Student: The target is a CoA-binding domain-containing protein from Bacillota, possibly just one domain: MDYVEEALKRKVWAVVGATDTKEKFGYKIYKNLKLSGYTVYPVNPHYQSVDGDICYESLLKLPVLPEVVDMVVSPKIGDKFVEEAAKLGVDIIWFQPGAESEELVNKAKNLGLNVVYNTCVMIESDKRK

The starting antibody Fv, numbered sequentially along each chain, is: VH: QVQLVQSGAEVKKPGSSVKVSCKASGGTFSNDYIHWVRQAPGQGLEWIGRIDHSDDRTNYNQKFKGRATITADKSTSTAYMELSSLRSEDTAVYYCARDTNDDDDPKYYWGQGTLVTVSS VL: QIQLTQSPSSLSASVGDRVTITCSASSSYASIYWYQQKPGKAPKAWIYYDVKLYSGVPSRFSGSGSGTDYTLTISSLQPEDFATYYCQQELMVLLTFGGGTKVEIK

Predicted structure:
Amino acid sequence: MDYVEEALKRKVWAVVGATDTKEKFGYKIYKNLKLSGYTVYPVNPHYQSVDGDICYESLLKLPVLPEVVDMVVSPKIGDKFVEEAAKLGVDIIWFQPGAESEELVNKAKNLGLNVVYNTCVMIESDKRK
Amino acid sequence: QVQLVQSGAEVKKPGSSVKVSCKASGGTFSNDYIHWVRQAPGQGLEWIGRIDHSDDRTNYNQKFKGRATITADKSTSTAYMELSSLRSEDTAVYYCARDTNDDDDPKYYWGQGTLVTVSS
Amino acid sequence: QIQLTQSPSSLSASVGDRVTITCSASSSYASIYWYQQKPGKAPKAWIYYDVKLYSGVPSRFSGSGSGTDYTLTISSLQPEDFATYYCQQELMVLLTFGGGTKVEIK
């Protein structure tokens, strides 16, 4: 069950842990996905905006349902967002390297989410250009 | 003011194991990663692995996977690195380094180093 | 996976010289950190996020970088700057250090 191809075919994404600090992965991933043509929403309770776009404090506050949630936060922080994604019926959740744990991946699967982990979205997206 | 104090130097025989400790003081450990890095005489820095002190999740350099075990004891604010099946090329100064995991002001604090000598 | 190539491996310079050290990364996905190390001492955090100086680092130090090419520059070398400098990068939760650049007195 490899959902990498399926995730990259979706159009609407949310990046949990997007930041406005250009040197951090949350910014780099958010920017990379935008430049690749996806519709992307930044989610981070510590920011009002990311790369000039409105940033949302939670997945529940998004104006649309994201098809893919990209997790760029520690498993401890990500726990509540996995619950939010499940409540919303998000199709795919993708844990960036360092965002996953065995417990959190199993929780996401048990909540009915399709899970991607152990690979970076920027690397996988760039392979297919 | 964060301080990292490591255990003292050790002399070991090939095939044995060593366990180095790294005790933190002067701050909270709750969000920190503890990294282990070694430096053989006259050589550069080599990353061994890390532990997320909050949930004991570890990541290792593939070179050391199977030989290195990194653990933490939250009650004593101490991290440990154990290296098994020692060889002479494992002779090095072993450092712990604390990553405060602060996105706005990331800081790395280094222990003083522990010399491990592996000789027959 | 990640490789960091530092150059030069060593250099000799005089007090007052402008010194530039390079770090070439195999990946542009991650930021670079720099460390200063003196003989017999632990490394010290020096520069983070490519360009930002840690507290207490003299303003004669600067970092820069674009794509995969990063530099550490000392605008006017001082006696206390003779040390080995390492770049470091983290990607896929793996840390990698460059081979180091030793700055020696001429």

Where do they meet?

Tutor: Light-chain Tyr29 lies against target Met122 and Ile123 and hydrogen-bonds to Asp126. Light-chain Ala30 and Leu91 touch target Phe25, while light-chain Met92 and Val93 cover target Pro97. Heavy-chain Arg57 meets target Pro75 and Ser101, and heavy-chain Asp103 forms a salt bridge with target Lys24. All structures and effects on binding here are computational judgments of a modelled interface, not measurements.

Student: What does light-chain A30Y do to the starting template?

Tutor: It ranks far lower. Ala30 fits against target Phe25, and a tyrosine ring may be too bulky there, though the variant has no reliable pose to confirm it.

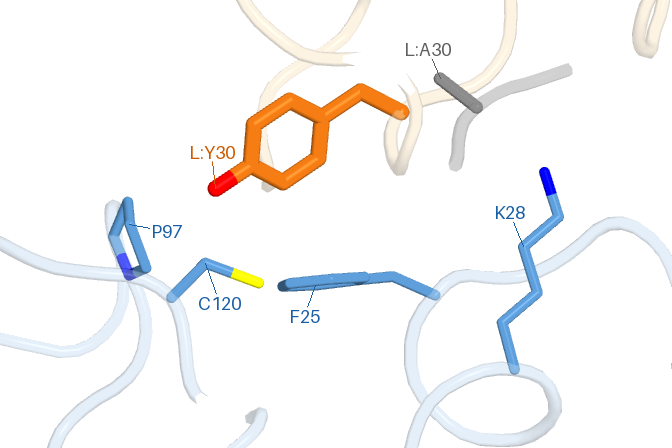
Light-chain A30Y near target Phe25 and Lys28, with the old side chain gray, the new one orange and target residues blue. Throughout, dashed lines are the polar contacts of just the one model drawn; the description keeps to bonds found in a majority of the models.

Student: And light-chain Y29M with Y49H?

Tutor: Predicted affinity falls sharply, and the placement becomes uncertain. Methionine cannot reproduce Tyr29's hydrogen bond to target Asp126, and histidine may fit less well than Tyr49 against target Glu23 and Lys24. Either could be responsible.

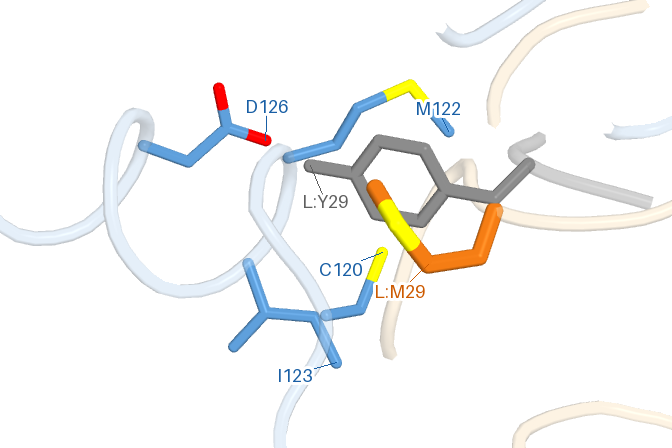
Light-chain Y29M beside target Met122, Ile123 and Asp126.

Student: What about light-chain L91G?

Tutor: It is predicted to diminish binding greatly. No dependable pose emerges, but glycine removes the side chain touching target Phe25 and may also loosen the loop.

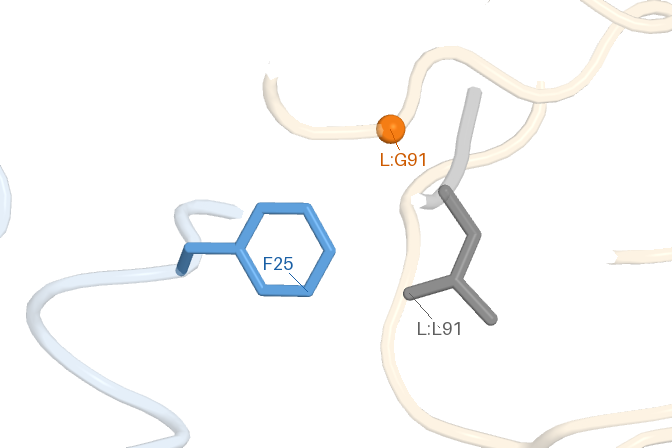
Light-chain L91G beside target Phe25.

Student: How about heavy-chain S54Y with light-chain M92Q?

Tutor: That step ranks far lower, with no convincing pose. Ser54 has no consistent target contact, whereas Met92 rests on target Pro97. Polar glutamine may suit that nonpolar ring poorly, but the tyrosine could also be at fault.

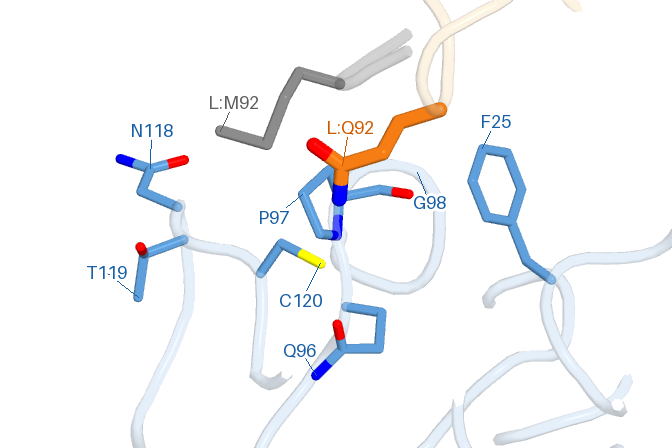
Light-chain M92Q, overlaid on the template's pose, near target Phe25, Pro97 and Cys120.

Student: Light-chain Y29I and A30Q?

Tutor: Predicted affinity falls steeply. Isoleucine lacks the hydroxyl for bonding to target Asp126, and glutamine may crowd target Phe25. Without a trustworthy pose, both explanations are guesses.

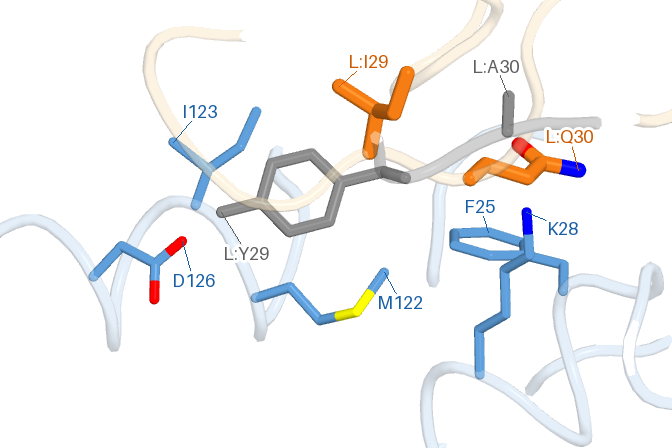
Light-chain Y29I and A30Q near target Phe25, Ile123 and Asp126.

Student: What happens with light-chain S31R and M92F?

Tutor: The pair ranks higher and becomes the template. Where Met92 reaches only target Pro97, Phe92 also meets Phe25, Ile29, Gln96 and Cys120, a largely nonpolar patch that plausibly suits its ring. Arg31 keeps serine's hydrogen bond to the target Glu23 backbone and adds contact with Phe25. The pose shifts too, taking light-chain Ala30 off Phe25, and neither mutation can take sole credit.

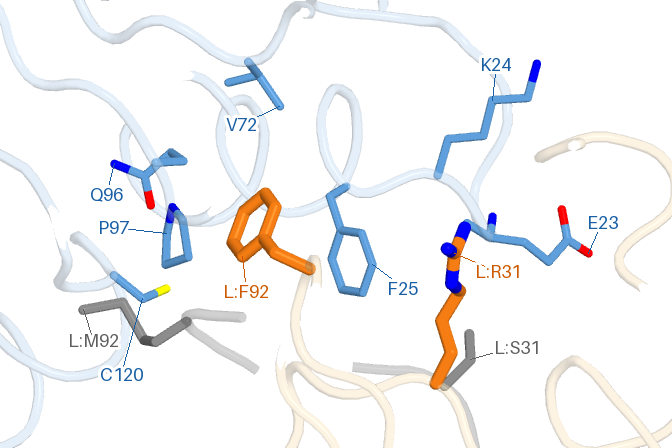
Light-chain S31R and M92F near target Glu23, Phe25 and Pro97, with the old binder overlaid on the new pose.

Student: And light-chain L94Y?

Tutor: It is predicted to boost binding, so it is carried forward. Tyrosine keeps leucine's contact with target Pro97 and adds a hydrogen bond to Asn118. That may outweigh packing lost elsewhere, including light-chain Leu91 against target Cys120.

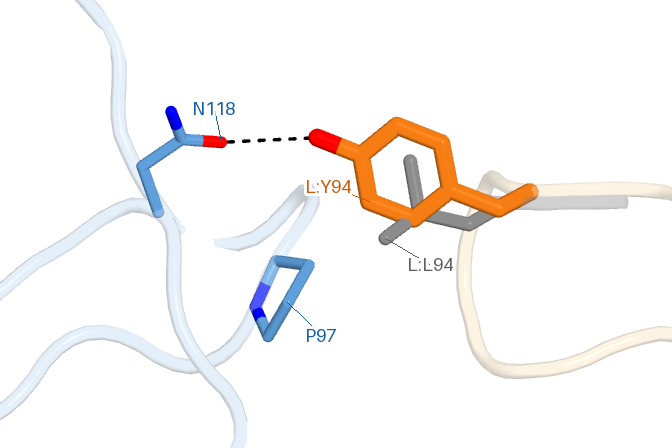
Light-chain L94Y beside target Pro97 and Asn118.

Student: What of heavy-chain D55E with R57H?

Tutor: They rank lower, so the template stands. Unlike Asp55, Glu55 hydrogen-bonds to target Ser74 and the Lys76 backbone. However, His57 loses arginine's bond to the target Gly98 backbone, and heavy-chain Asp104 loses its salt bridge with target Lys24. This step cannot separate the two mutations.

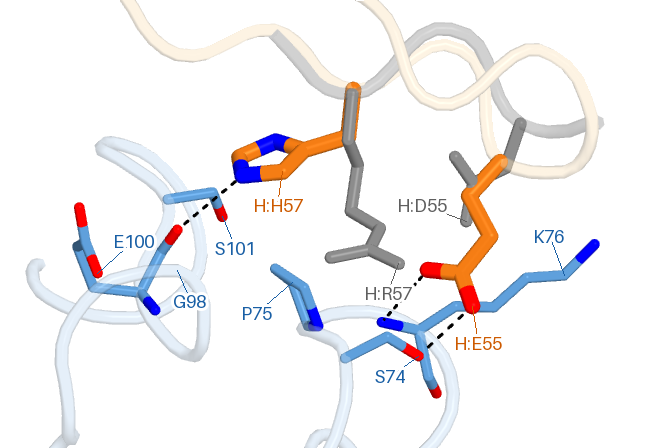
Heavy-chain D55E and R57H near target Ser74, Pro75 and Gly98, with the old binder overlaid on the new pose.

Student: Light-chain A30W and E90V?

Tutor: Predicted affinity falls a long way, and no pose is reliable. Ala30 only grazes target Lys28, as Glu90 does target Phe25. Bulk at position 30 is again a suspect, though losing the glutamate could matter too.

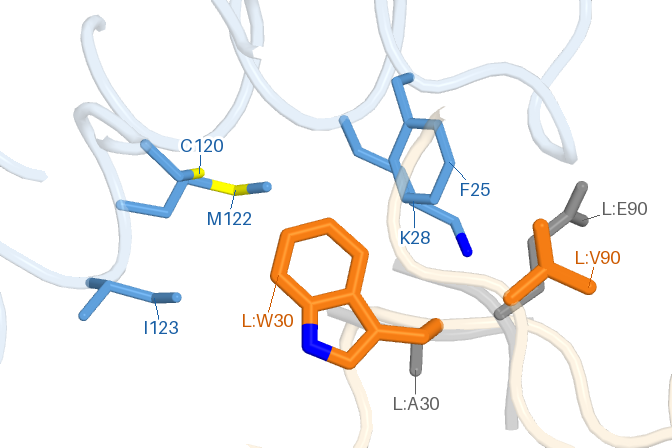
Light-chain A30W and E90V near target Phe25 and Lys28.

Student: How do light-chain I32T and L91F fare?

Tutor: They rank higher and join the template. Leu91 now touches target Ile123; Phe91 reaches Cys120 as well, and light-chain Tyr29 regains Ile123, although light-chain Val93 and Tyr94 ease off target Pro97. Broader hydrophobic packing is a plausible cause. Position 32 makes no lasting target contact either way, but could act indirectly.

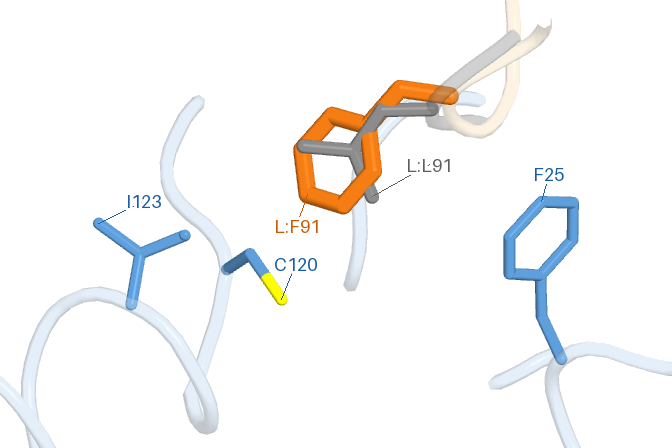
Light-chain L91F near target Phe25, Cys120 and Ile123.

Student: What does heavy-chain D55E do alone?

Tutor: It is predicted to diminish binding. The longer side chain gains a hydrogen bond to target Ser74 and contact with Pro75 and Lys76, so the contacts don't explain the loss.

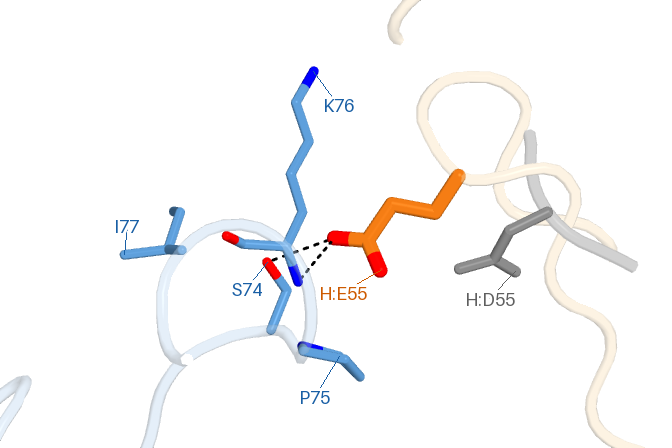
Heavy-chain D55E beside target Ser74, Pro75 and Lys76.

Student: And heavy-chain T28S together with D55E?

Tutor: This also ranks lower. Neither threonine nor serine at position 28 engages the target, while Glu55 again reaches target Ser74 and Lys76. Glutamate is the likely liability, and new contacts evidently don't guarantee improvement.

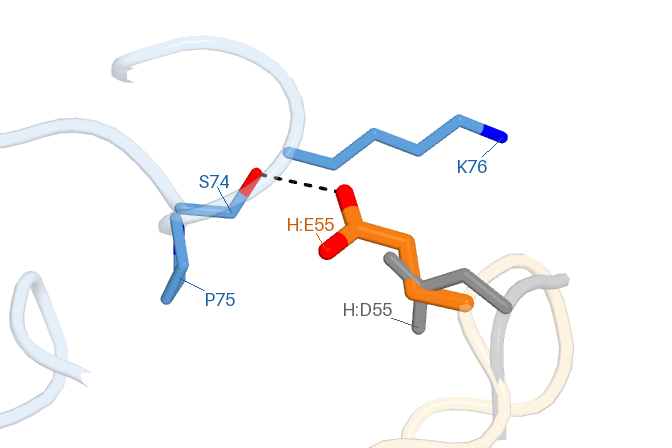
Heavy-chain D55E near target Ser74 and Lys76, with the old binder overlaid on the new pose.

Student: Light-chain Y94T?

Tutor: Predicted affinity is essentially unchanged, and Tyr94 stays. In this template it only brushes target Pro97, so threonine, which makes no regular contact, seems to give up little.

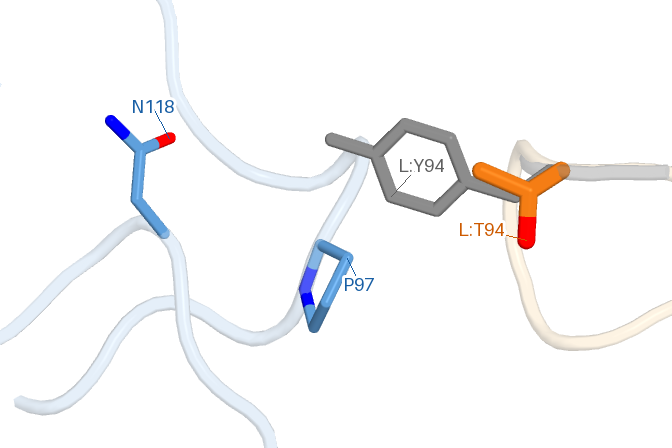
Light-chain Y94T near target Pro97 and Asn118.

Student: What about light-chain R31L with F91K?

Tutor: It ranks far lower, with an uncertain pose. Lysine puts a charge where Phe91 meets nonpolar target Cys120 and Ile123, which is probably costly. Leucine may also disturb Arg31's contacts with target Glu23 and Phe25.

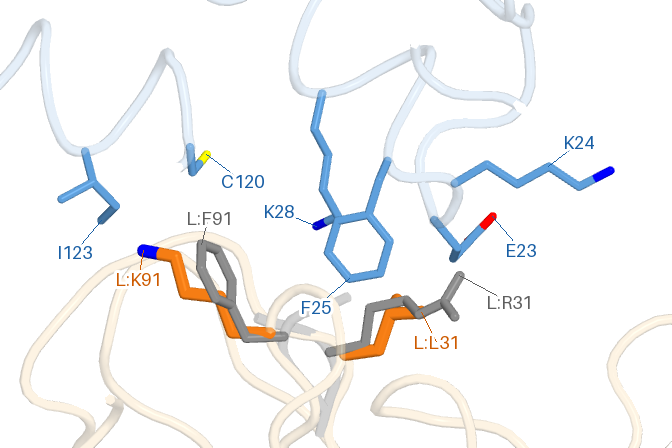
Light-chain R31L and F91K, overlaid on the template's pose, near target Glu23, Phe25, Cys120 and Ile123.

Student: And light-chain F92L?

Tutor: It ranks about level, so Phe92 remains. Leucine loses target Ile29 and Gln96 but keeps Phe25, Pro97 and Cys120, while its light-chain neighbours gain packing. An aromatic ring appears optional here.

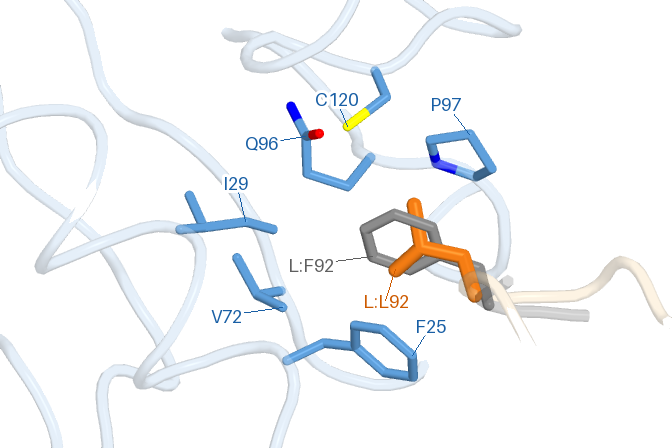
Light-chain F92L among target Phe25, Ile29, Pro97 and Cys120.

Student: How about heavy-chain R57H with light-chain R31N?

Tutor: Predicted affinity rises greatly, making this the template. Asn31 gives up target Phe25, keeps the bond to the Glu23 backbone and adds one to Lys28, which also bonds to the light-chain Tyr29 backbone. His57 retains target Pro75 but loses Ser101 and Gly98. The salt bridge to target Lys24 passes from heavy-chain Asp104 to Asp103. Neutral asparagine may suit this lysine-rich stretch better than arginine, but neither mutation is tested alone.

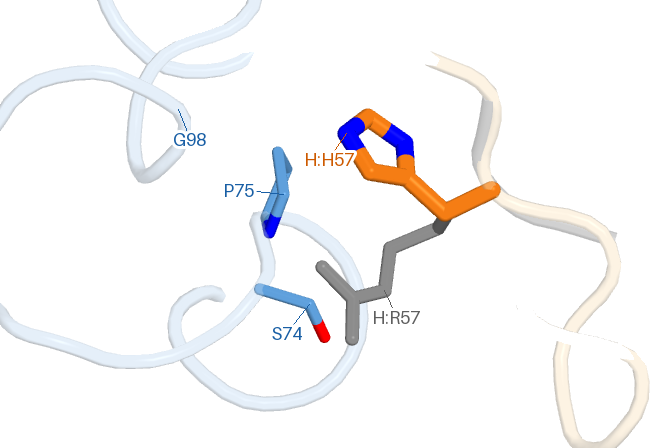
Heavy-chain R57H near target Ser74, Pro75 and Gly98, with the old binder overlaid on the new pose.

Student: Which design is best overall?

Tutor: That one, which has a confidently modelled interface and ranks far higher than the start. It carries heavy-chain R57H and light-chain S31N, I32T, L91F, M92F and L94Y: VH: QVQLVQSGAEVKKPGSSVKVSCKASGGTFSNDYIHWVRQAPGQGLEWIGRIDHSDDHTNYNQKFKGRATITADKSTSTAYMELSSLRSEDTAVYYCARDTNDDDDPKYYWGQGTLVTVSS VL: QIQLTQSPSSLSASVGDRVTITCSASSSYANTYWYQQKPGKAPKAWIYYDVKLYSGVPSRFSGSGSGTDYTLTISSLQPEDFATYYCQQEFFVYLTFGGGTKVEIK

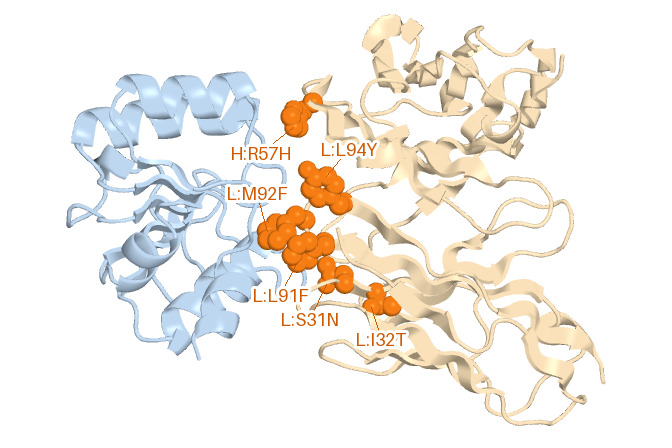
The final complex, with the target pale blue, the binder pale orange and side chains that differ from the start as orange spheres.

Student: So what does this target want from a binder?

Tutor: The predictions favor a hydrophobic centre supplied by the light chain: Phe91 against target Cys120 and Ile123, and phenylalanine or leucine at position 92 against target Phe25, Pro97 and Cys120. Beside it, they favor light-chain Tyr29 bonding to target Asp126, and a polar light-chain residue 31, such as asparagine, bonding to target Glu23 and Lys28. Light-chain position 94 accepts tyrosine or threonine. In the best design, heavy-chain His57 rests on target Pro75, heavy-chain Asp55 reaches target Ser74, and salt bridges join heavy-chain Asp103 to target Lys24 and light-chain Lys52 to target Glu23.

The predictions disfavor glutamate at heavy-chain 55, bulk at light-chain 30 and glycine at light-chain 91. Replacing light-chain Tyr29, or putting lysine at light-chain 91 or glutamine at 92, also looks risky, though that evidence comes only from paired mutations.